# Substitutions in a minibinder against a putative endonuclease

The target is a putative endonuclease: MPSDERPWFLYLIECRDGSYYAGITNDLDARYRAHVDGKGARYTRSHPPLRLLGSKSYPDRAAASRAEWEIKQLPKAKKPGFLTP

The starting binder is: WEQFYFEIDANSPEESIREDAEFLRSQGASEAEIREFERRARRVARRNGPPANAEFDFRIRRA

In silico complex, binder last:
Amino acid sequence: MPSDERPWFLYLIECRDGSYYAGITNDLDARYRAHVDGKGARYTRSHPPLRLLGSKSYPDRAAASRAEWEIKQLPKAKKPGFLTP
Amino acid sequence: WEQFYFEIDANSPEESIREDAEFLRSQGASEAEIREFERRARRVARRNGPPANAEFDFRIRRA
């Protein structure tokens, strides 16, 4: 069985300057709030978040990490589509 | 307590750690907390390797 201990999420943030930030977490609400408050990562401290574009769940951290690597390789225009079913 | 998240740049781990430590210092972290942050960050950077994202969270005590 895949791990069900806790799900991990890949998420994509649109920043106010139009750029995108991708990350993973096991607590999406807490992590997004941290980004908004300037406590989430160096990038989003310099590029304030505008909105959460989307997220996708994964069974464990390893799967989410692989997905994060994949989304980071995509052109900006293709990143939101990565999160749709 | 105040929780922060960090992403260690696998291509420039020492520079990334130094910048994040300075940020934590600006947020009121003690020198003991800075030493612990740096120890954990270096461990995370070694274990993840390039091009892996090396993210972790760190808490500091607010006065």
């Amino acid at each position: 069985m895949p791990s069900d201990e806790r799900p991990w999420f890949l998420y994509l943030i649109e920043c106010r300057d139009g750029s995108y930030y991708a990350g993973i977490t096991n607590d999406l609400d807490a992590r997004y709030r941290a980004h908004v408050d300037g406590k989430g990562a160096r990038y989003t401290r310099s590029h304030p978040p505008l909105r959460l574009l989307g997220s996708k769940s994964y069974p464990d951290r390893a799967a989410a990490s692989r997905a994060e690597w994949e989304i980071k390789q995509l052109p900006k225009a293709k990143k939101p589509g990565f999160l749709t079913p | 307590w105040e929780q922060f998240y960090f992403e260690i740049d696998a291509n420039s781990p020492e520079e990334s750690i130094r910048e994040d430590a300075e940020f934590l210092r600006s947020q009121g972290a003690s020198e003991a907390e800075i030493r612990e942050f740096e120890r954990r960050a270096r461990r995370v950077a070694r274990r993840n390797g390039p091009p892996a994202n090396a993210e972790f969270d760190f808490r500091i005590r607010r006065a």

All structures and binding effects here are computed, and only experiment could confirm them.

1. The binder takes aspartate in place of Glu2, arginine in place of Phe23 and phenylalanine in place of Glu55. Originally, the two strand glutamates form salt bridges with target Lys39 and Arg31 respectively, while Phe23, on the first helix, rests against target Arg45. At first pass, the substitutions seem to hurt predicted binding, and the starting design remains the current lead. No reliable bound arrangement emerges. Removing an acid and adding a base near target arginines may be unfavorable, but the effects cannot be separated.

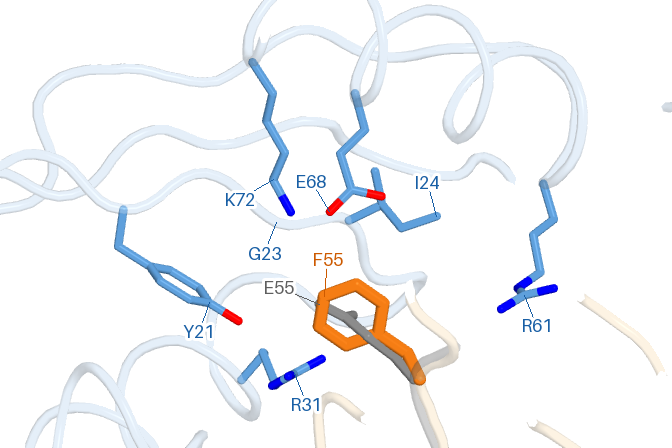
Phenylalanine in place of Glu55, overlaid on the earlier pose, with the old side chain gray, the new one orange and target residues, including Arg31 and Glu68, blue. Only one of the repeated predictions is pictured each time, with dashes for its possible hydrogen bonds; the text counts only contacts that most of the models share.

2. This variant has aspartate in place of Glu2, leucine in place of Asp20 and aspartate in place of Phe23. Glu2 pairs with target Lys39, while Asp20 and Phe23 hold target Arg45 by charge and by packing. The prediction flags a possible affinity loss. The new contacts are uncertain, but changing both partners of Arg45 is a plausible cause.

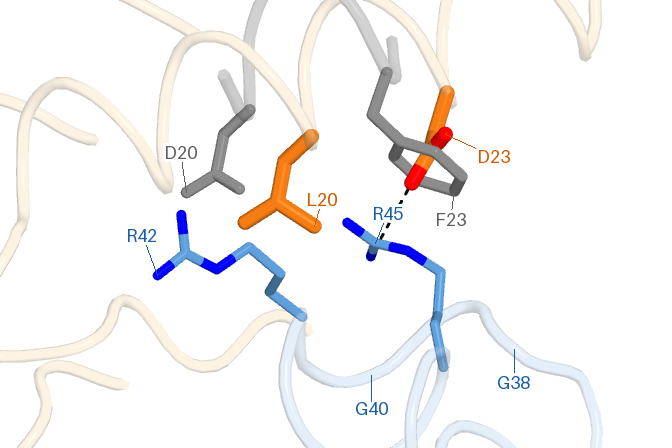
Aspartate in place of Phe23 and leucine in place of Asp20, near target Arg42 and Arg45.

3. Tyrosine goes in place of both Gln3 and Glu19, and glutamine in place of Phe23. On the target, Gln3 grazes Lys39, Glu19 forms a salt bridge with Arg42, and Phe23 lies against Arg45. Swapping these in is expected to leave a weaker binder. Its position is poorly defined. Losing the Phe23 ring may matter, since aromatic faces pack well against arginine's flat guanidinium group.

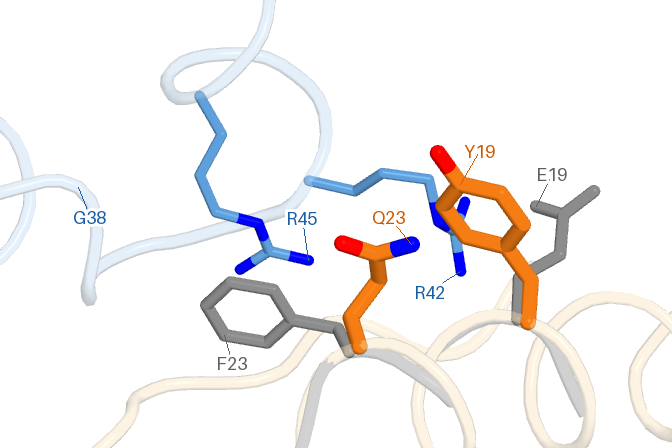
Tyrosine in place of Glu19 and glutamine in place of Phe23, overlaid on the earlier pose beside target Arg42 and Arg45.

4. The binder receives leucine in place of Asp20, glutamate in place of Ala32 and lysine in place of Pro51. Asp20 pairs with target Arg45, the loop residue Pro51 sits against target Trp69, and Ala32, on the second helix, has no lasting target contact. Predicted recognition is poorer than in the current lead. No dependable complex results, and the cost could lie in the lost salt bridge, the lost proline packing or both.

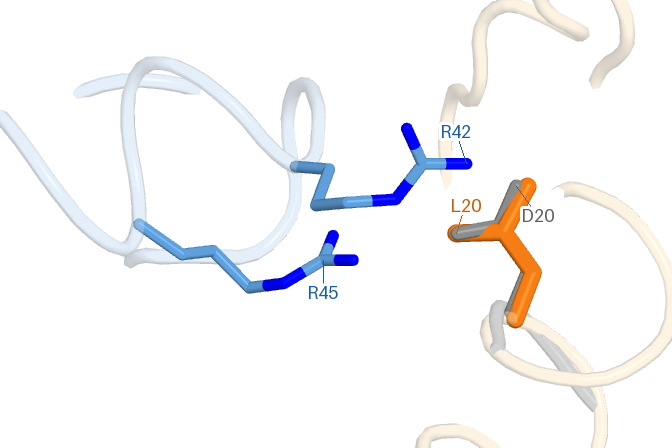
Leucine in place of Asp20, overlaid on the earlier pose near target Arg42 and Arg45.

5. This variant puts tryptophan in place of Glu7 and tyrosine in place of Asp20, the partner of target Arg45. From the first strand, Glu7 hydrogen-bonds to target Tyr21 and pairs with target Lys72, though it lies near the like charge of target Glu68. By calculation, the pair appears to compromise binding. Neither ring can be placed with confidence; any relief from repulsion probably fails to repay the lost salt bridges.

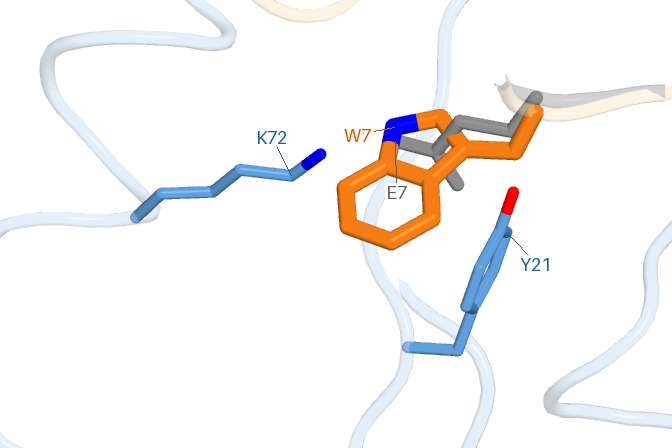
Tryptophan in place of Glu7, overlaid on the earlier pose beside target Tyr21 and Lys72.

6. The substitutions are leucine in place of Phe4, phenylalanine in place of Asp20 and aspartate in place of Asn53. On the target, Phe4 leans on Lys39, Asp20 pairs with Arg45, and the loop residue Asn53 brushes Glu68 and Lys72. On a first reading, the set seems to hurt modelled binding. The geometry is unresolved. Every variant lacking Asp20 has fared worse, which suggests its charge is useful, although it never changes alone.

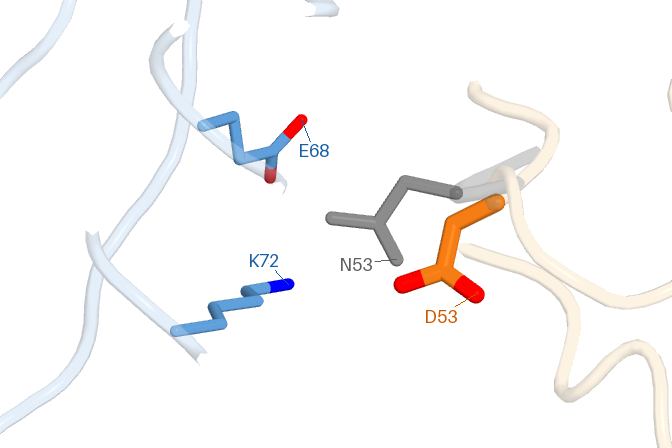
Aspartate in place of Asn53, overlaid on the earlier pose near target Glu68 and Lys72.

7. Here tyrosine stands in place of both Phe6 and Pro51, and leucine in place of Glu7. On the target, Phe6 just reaches Gly40, Pro51 meets Trp69, and Glu7 engages Tyr21 and Lys72. A possible loss of computed affinity is flagged. The model settles on no clear complex. Leucine can supply neither the hydrogen bond nor the charge of glutamate, which may account for part of the loss.

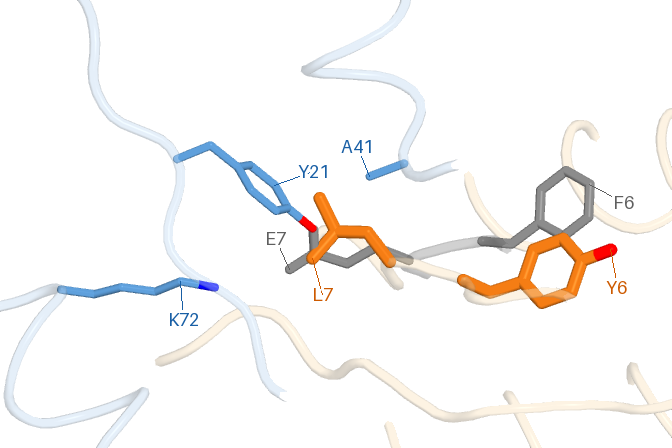
Leucine in place of Glu7 and tyrosine in place of Phe6, with target Tyr21, Ala41 and Lys72.

8. The sole substitution is glutamine in place of Tyr5. This first-strand residue packs against target Arg31, Ala34 and Gly40, and its backbone hydrogen-bonds to that of target Lys39. The swap is predicted to leave a weaker binder, and no trustworthy placement is found. Glutamine can still make backbone hydrogen bonds, so the likely deficit is the ring's broad packing surface.

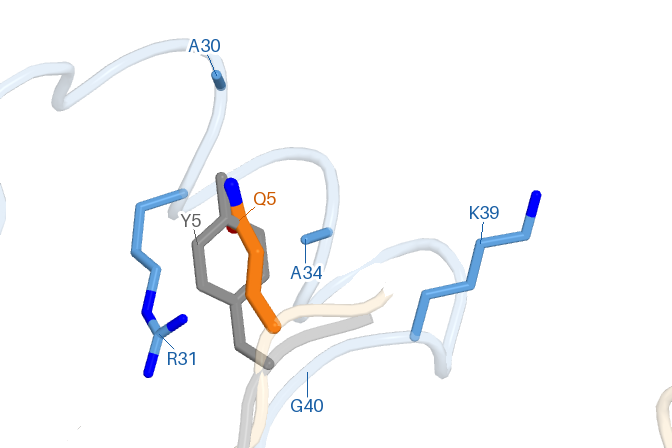
Glutamine in place of Tyr5, among target Arg31, Ala34, Lys39 and Gly40.

9. The binder carries only leucine in place of Phe23, the residue lying against target Arg45. In this variant, modelled recognition is poorer than in the current lead. Although the new contacts cannot be read reliably, the isolated change suggests that hydrophobicity is insufficient here and that the arginine prefers a flat ring.

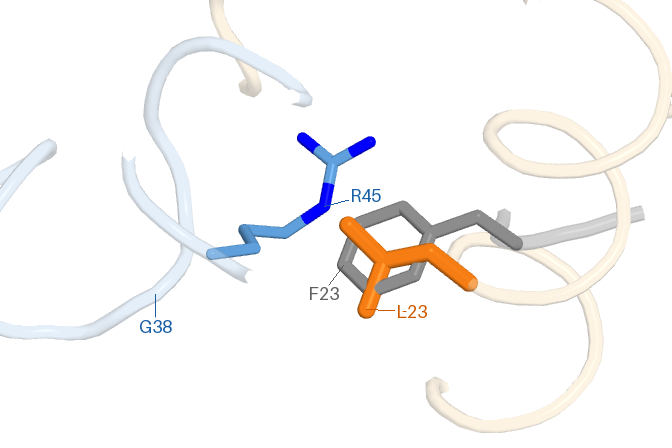
Leucine in place of Phe23, beside target Gly38 and Arg45.

10. This variant combines phenylalanine in place of Tyr5, glutamine in place of Glu55 and lysine in place of Asp57. Tyr5 covers target Arg31, Ala34 and Gly40; on the second strand, Glu55 pairs with Arg31 near target Glu68, while Asp57 has no steady partner. By calculation, the combination appears neutral for binding, and it is not carried forward. Phe5 keeps the packing and the backbone bond to target Lys39, so the hydroxyl looks dispensable. Gln55 only skims target Ile24 and Arg31, and reduced repulsion from Glu68 may offset the lost salt bridge.

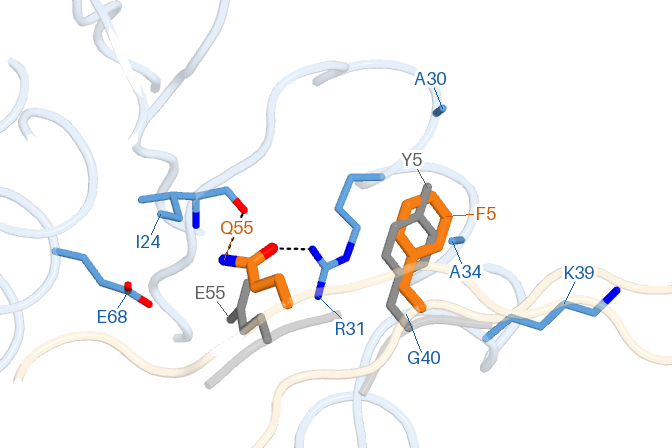
Phenylalanine in place of Tyr5 and glutamine in place of Glu55, with target Ile24, Arg31, Lys39 and Glu68.

11. Phenylalanine in place of Tyr5 now accompanies tyrosine in place of Glu19 and arginine in place of Glu36. Tyr5 rests on target Arg31, Ala34 and Gly40, Glu19 pairs with target Arg42, and Glu36, on the second helix, has no regular target contact. At first pass, the set seems to help predicted binding, and it becomes the current lead. Phe5 keeps its backbone bond and now packs against target Arg31, His35, Gly40 and Ala41. Tyr19 lies against Arg42, which gains a salt bridge from binder Glu15, and binder Asp57 succeeds Glu55 as the partner of Arg31. Giving Arg42 both a ring and an acid may explain the gain, though no single substitution can be credited.

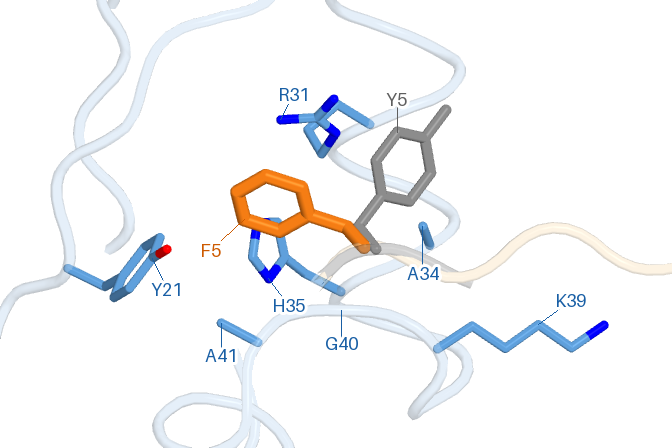
Phenylalanine in place of Tyr5, among target Arg31, His35, Lys39, Gly40 and Ala41.

12. The new lead receives leucine in place of Phe4, which packs against target Lys39 from the first strand. The prediction flags a possible large loss of affinity. The binder no longer has a well-defined position. A ring can lie along lysine's hydrocarbon chain and attract its positive charge, and leucine probably reproduces too little of this.

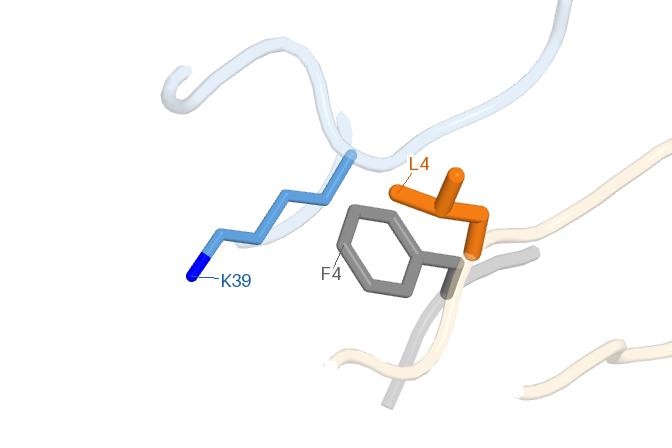
Leucine in place of Phe4, beside target Lys39.

13. Serine goes in place of Asp57, now the salt-bridge partner of target Arg31. This exchange is expected to leave a far weaker binder. No convincing complex is obtained, and the missing charge is the likely cause. The position tolerates lysine in variant 10, but that variant comes from a design in which Asp57 has no partner, so its value seems to depend on the surrounding interface.

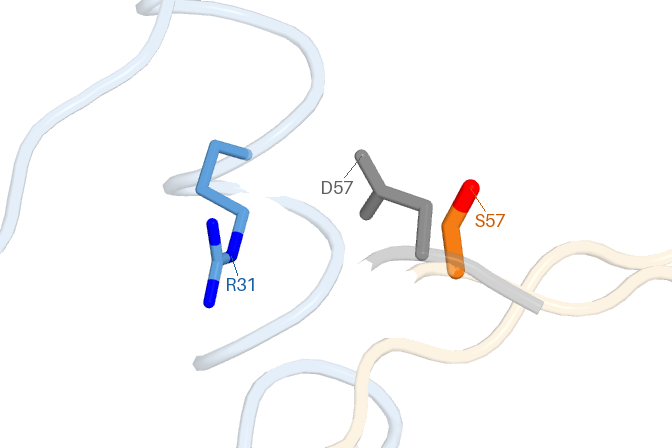
Serine in place of Asp57, beside target Arg31.

14. The binder's second helix takes valine in place of Ile34 and leucine in place of Ala45, neither of which touches the target consistently. Predicted recognition is improved over the current lead, and both substitutions are kept. The new residues make no steady target contact either, so contacts do not explain the gain. An effect on the binder's own fold is possible.

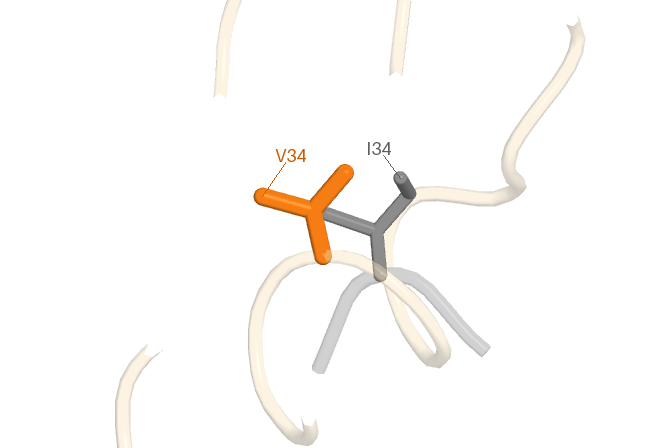
Valine in place of Ile34, with no target residue near enough to draw.

15. This variant has valine in place of Phe4, the ring resting on target Lys39. By calculation, it appears to compromise binding severely. Its bound geometry is uncertain. Valine generally suits a strand, so its failure alongside leucine points to a need for the size or aromatic character of phenylalanine.

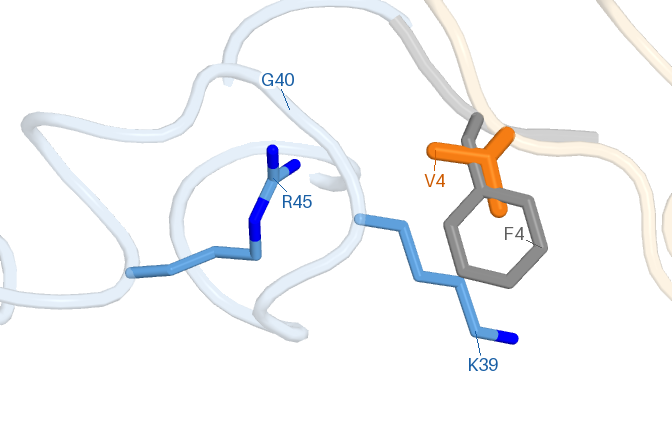
Valine in place of Phe4, with target Lys39, Gly40 and Arg45.

16. The first strand takes glutamate in place of Gln3, which makes only glancing contact with target Lys39. On a first reading, this seems to help predicted binding, and the variant becomes the current lead. Glu3 touches Lys39 just as lightly, so no new contact accounts for the result. Longer-range attraction to this lysine- and arginine-rich surface may contribute.

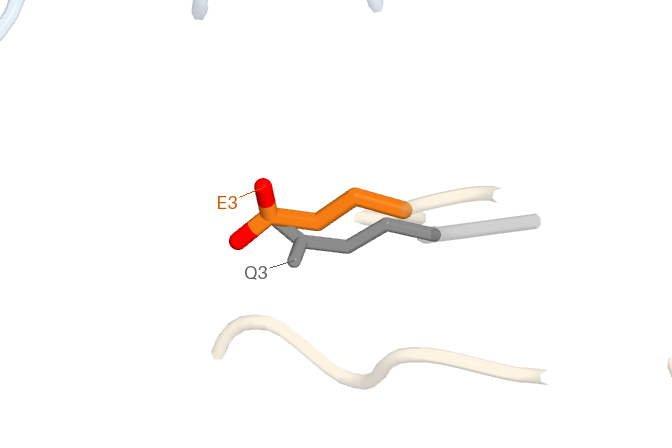
Glutamate in place of Gln3, with no target residue close enough to show.

17. The substitutions are proline in place of Phe5, glutamate in place of Tyr19 and glutamine in place of Glu55. In the current lead, Phe5 packs around target His35 and bonds to the backbone of target Lys39 and Ala41, while Tyr19 rests on target Arg42. Glu55 makes a backbone hydrogen bond with target Arg61 and pairs with target Lys72, near Glu68. Swapping these in is predicted to leave a much weaker binder, with no clear placement. Proline is a natural suspect, lacking both an aromatic ring and a backbone amide hydrogen, but the other changes may share the blame.

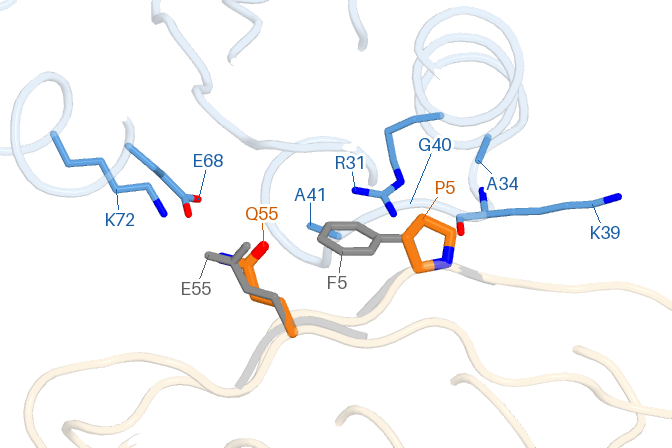
Proline in place of Phe5 and glutamine in place of Glu55, overlaid on the earlier pose with target Arg31, Lys39, Ala41 and Lys72.

18. The binder takes aspartate in place of Phe4, leucine in place of Phe5 and arginine in place of Glu15. On the target, Phe4 meets Lys39, Phe5 covers Arg31, His35, Gly40 and Ala41, and Glu15 pairs with Arg42. Modelled recognition is far poorer than in the current lead. New contacts cannot be assigned, but removing two rings and setting a positive charge near Arg42 could each do harm.

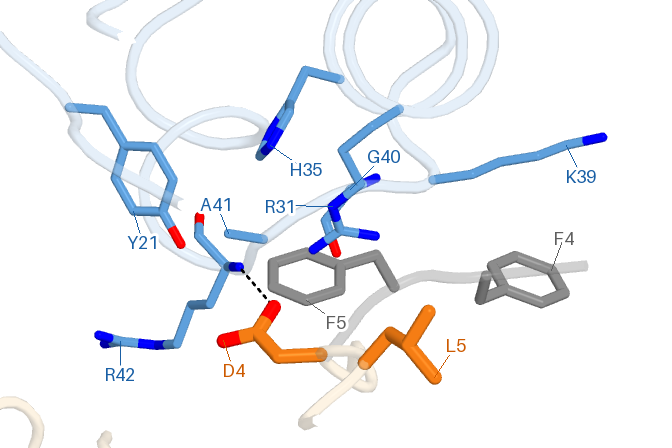
Leucine in place of Phe5 and aspartate in place of Phe4, with target Arg31, His35, Lys39 and Arg42.

The best design overall is variant 16, which is predicted to bind far better than the starting design and has a confidently modelled interface. It carries forward Glu3, Phe5, Tyr19, Val34, Arg36 and Leu45.

Its sequence is: WEEFFFEIDANSPEESIRYDAEFLRSQGASEAEVRRFERRARRVLRRNGPPANAEFDFRIRRA

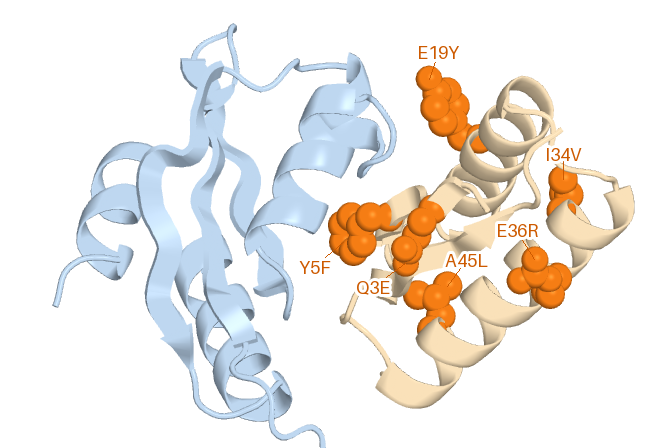
The whole final complex, with the target pale blue, the binder pale orange and the side chains that differ from the start as orange spheres.

The predictions favor a binder that meets this largely basic site with aromatic rings and acids. On the first strand, they favor phenylalanine at position 4 against target Lys39, and a ring at position 5 with a backbone free to hydrogen-bond to the target loop at Lys39 and Ala41. Several basic target residues each receive both a ring and a carboxylate from the binder: Lys39 has Phe4 and Glu2, Arg31 has Phe5 and Asp57, Arg42 has Tyr19 and Glu15, and Arg45 has Phe23 and Asp20. Binder Glu7 and Glu55 pair with target Lys72, and binder Pro51 rests on target Trp69.

Single substitutions give the firmest support to the rings at binder positions 4, 5 and 23 and the acids at 3 and 57; the other preferences rest on combined changes and modelled contacts. The predictions disfavor trading those rings for smaller aliphatic or polar side chains and removing the charge of an engaged Asp57. Less directly, they argue against proline at position 5, loss of the acids at 7 and 20, and positive charges facing target Arg42 or Arg45.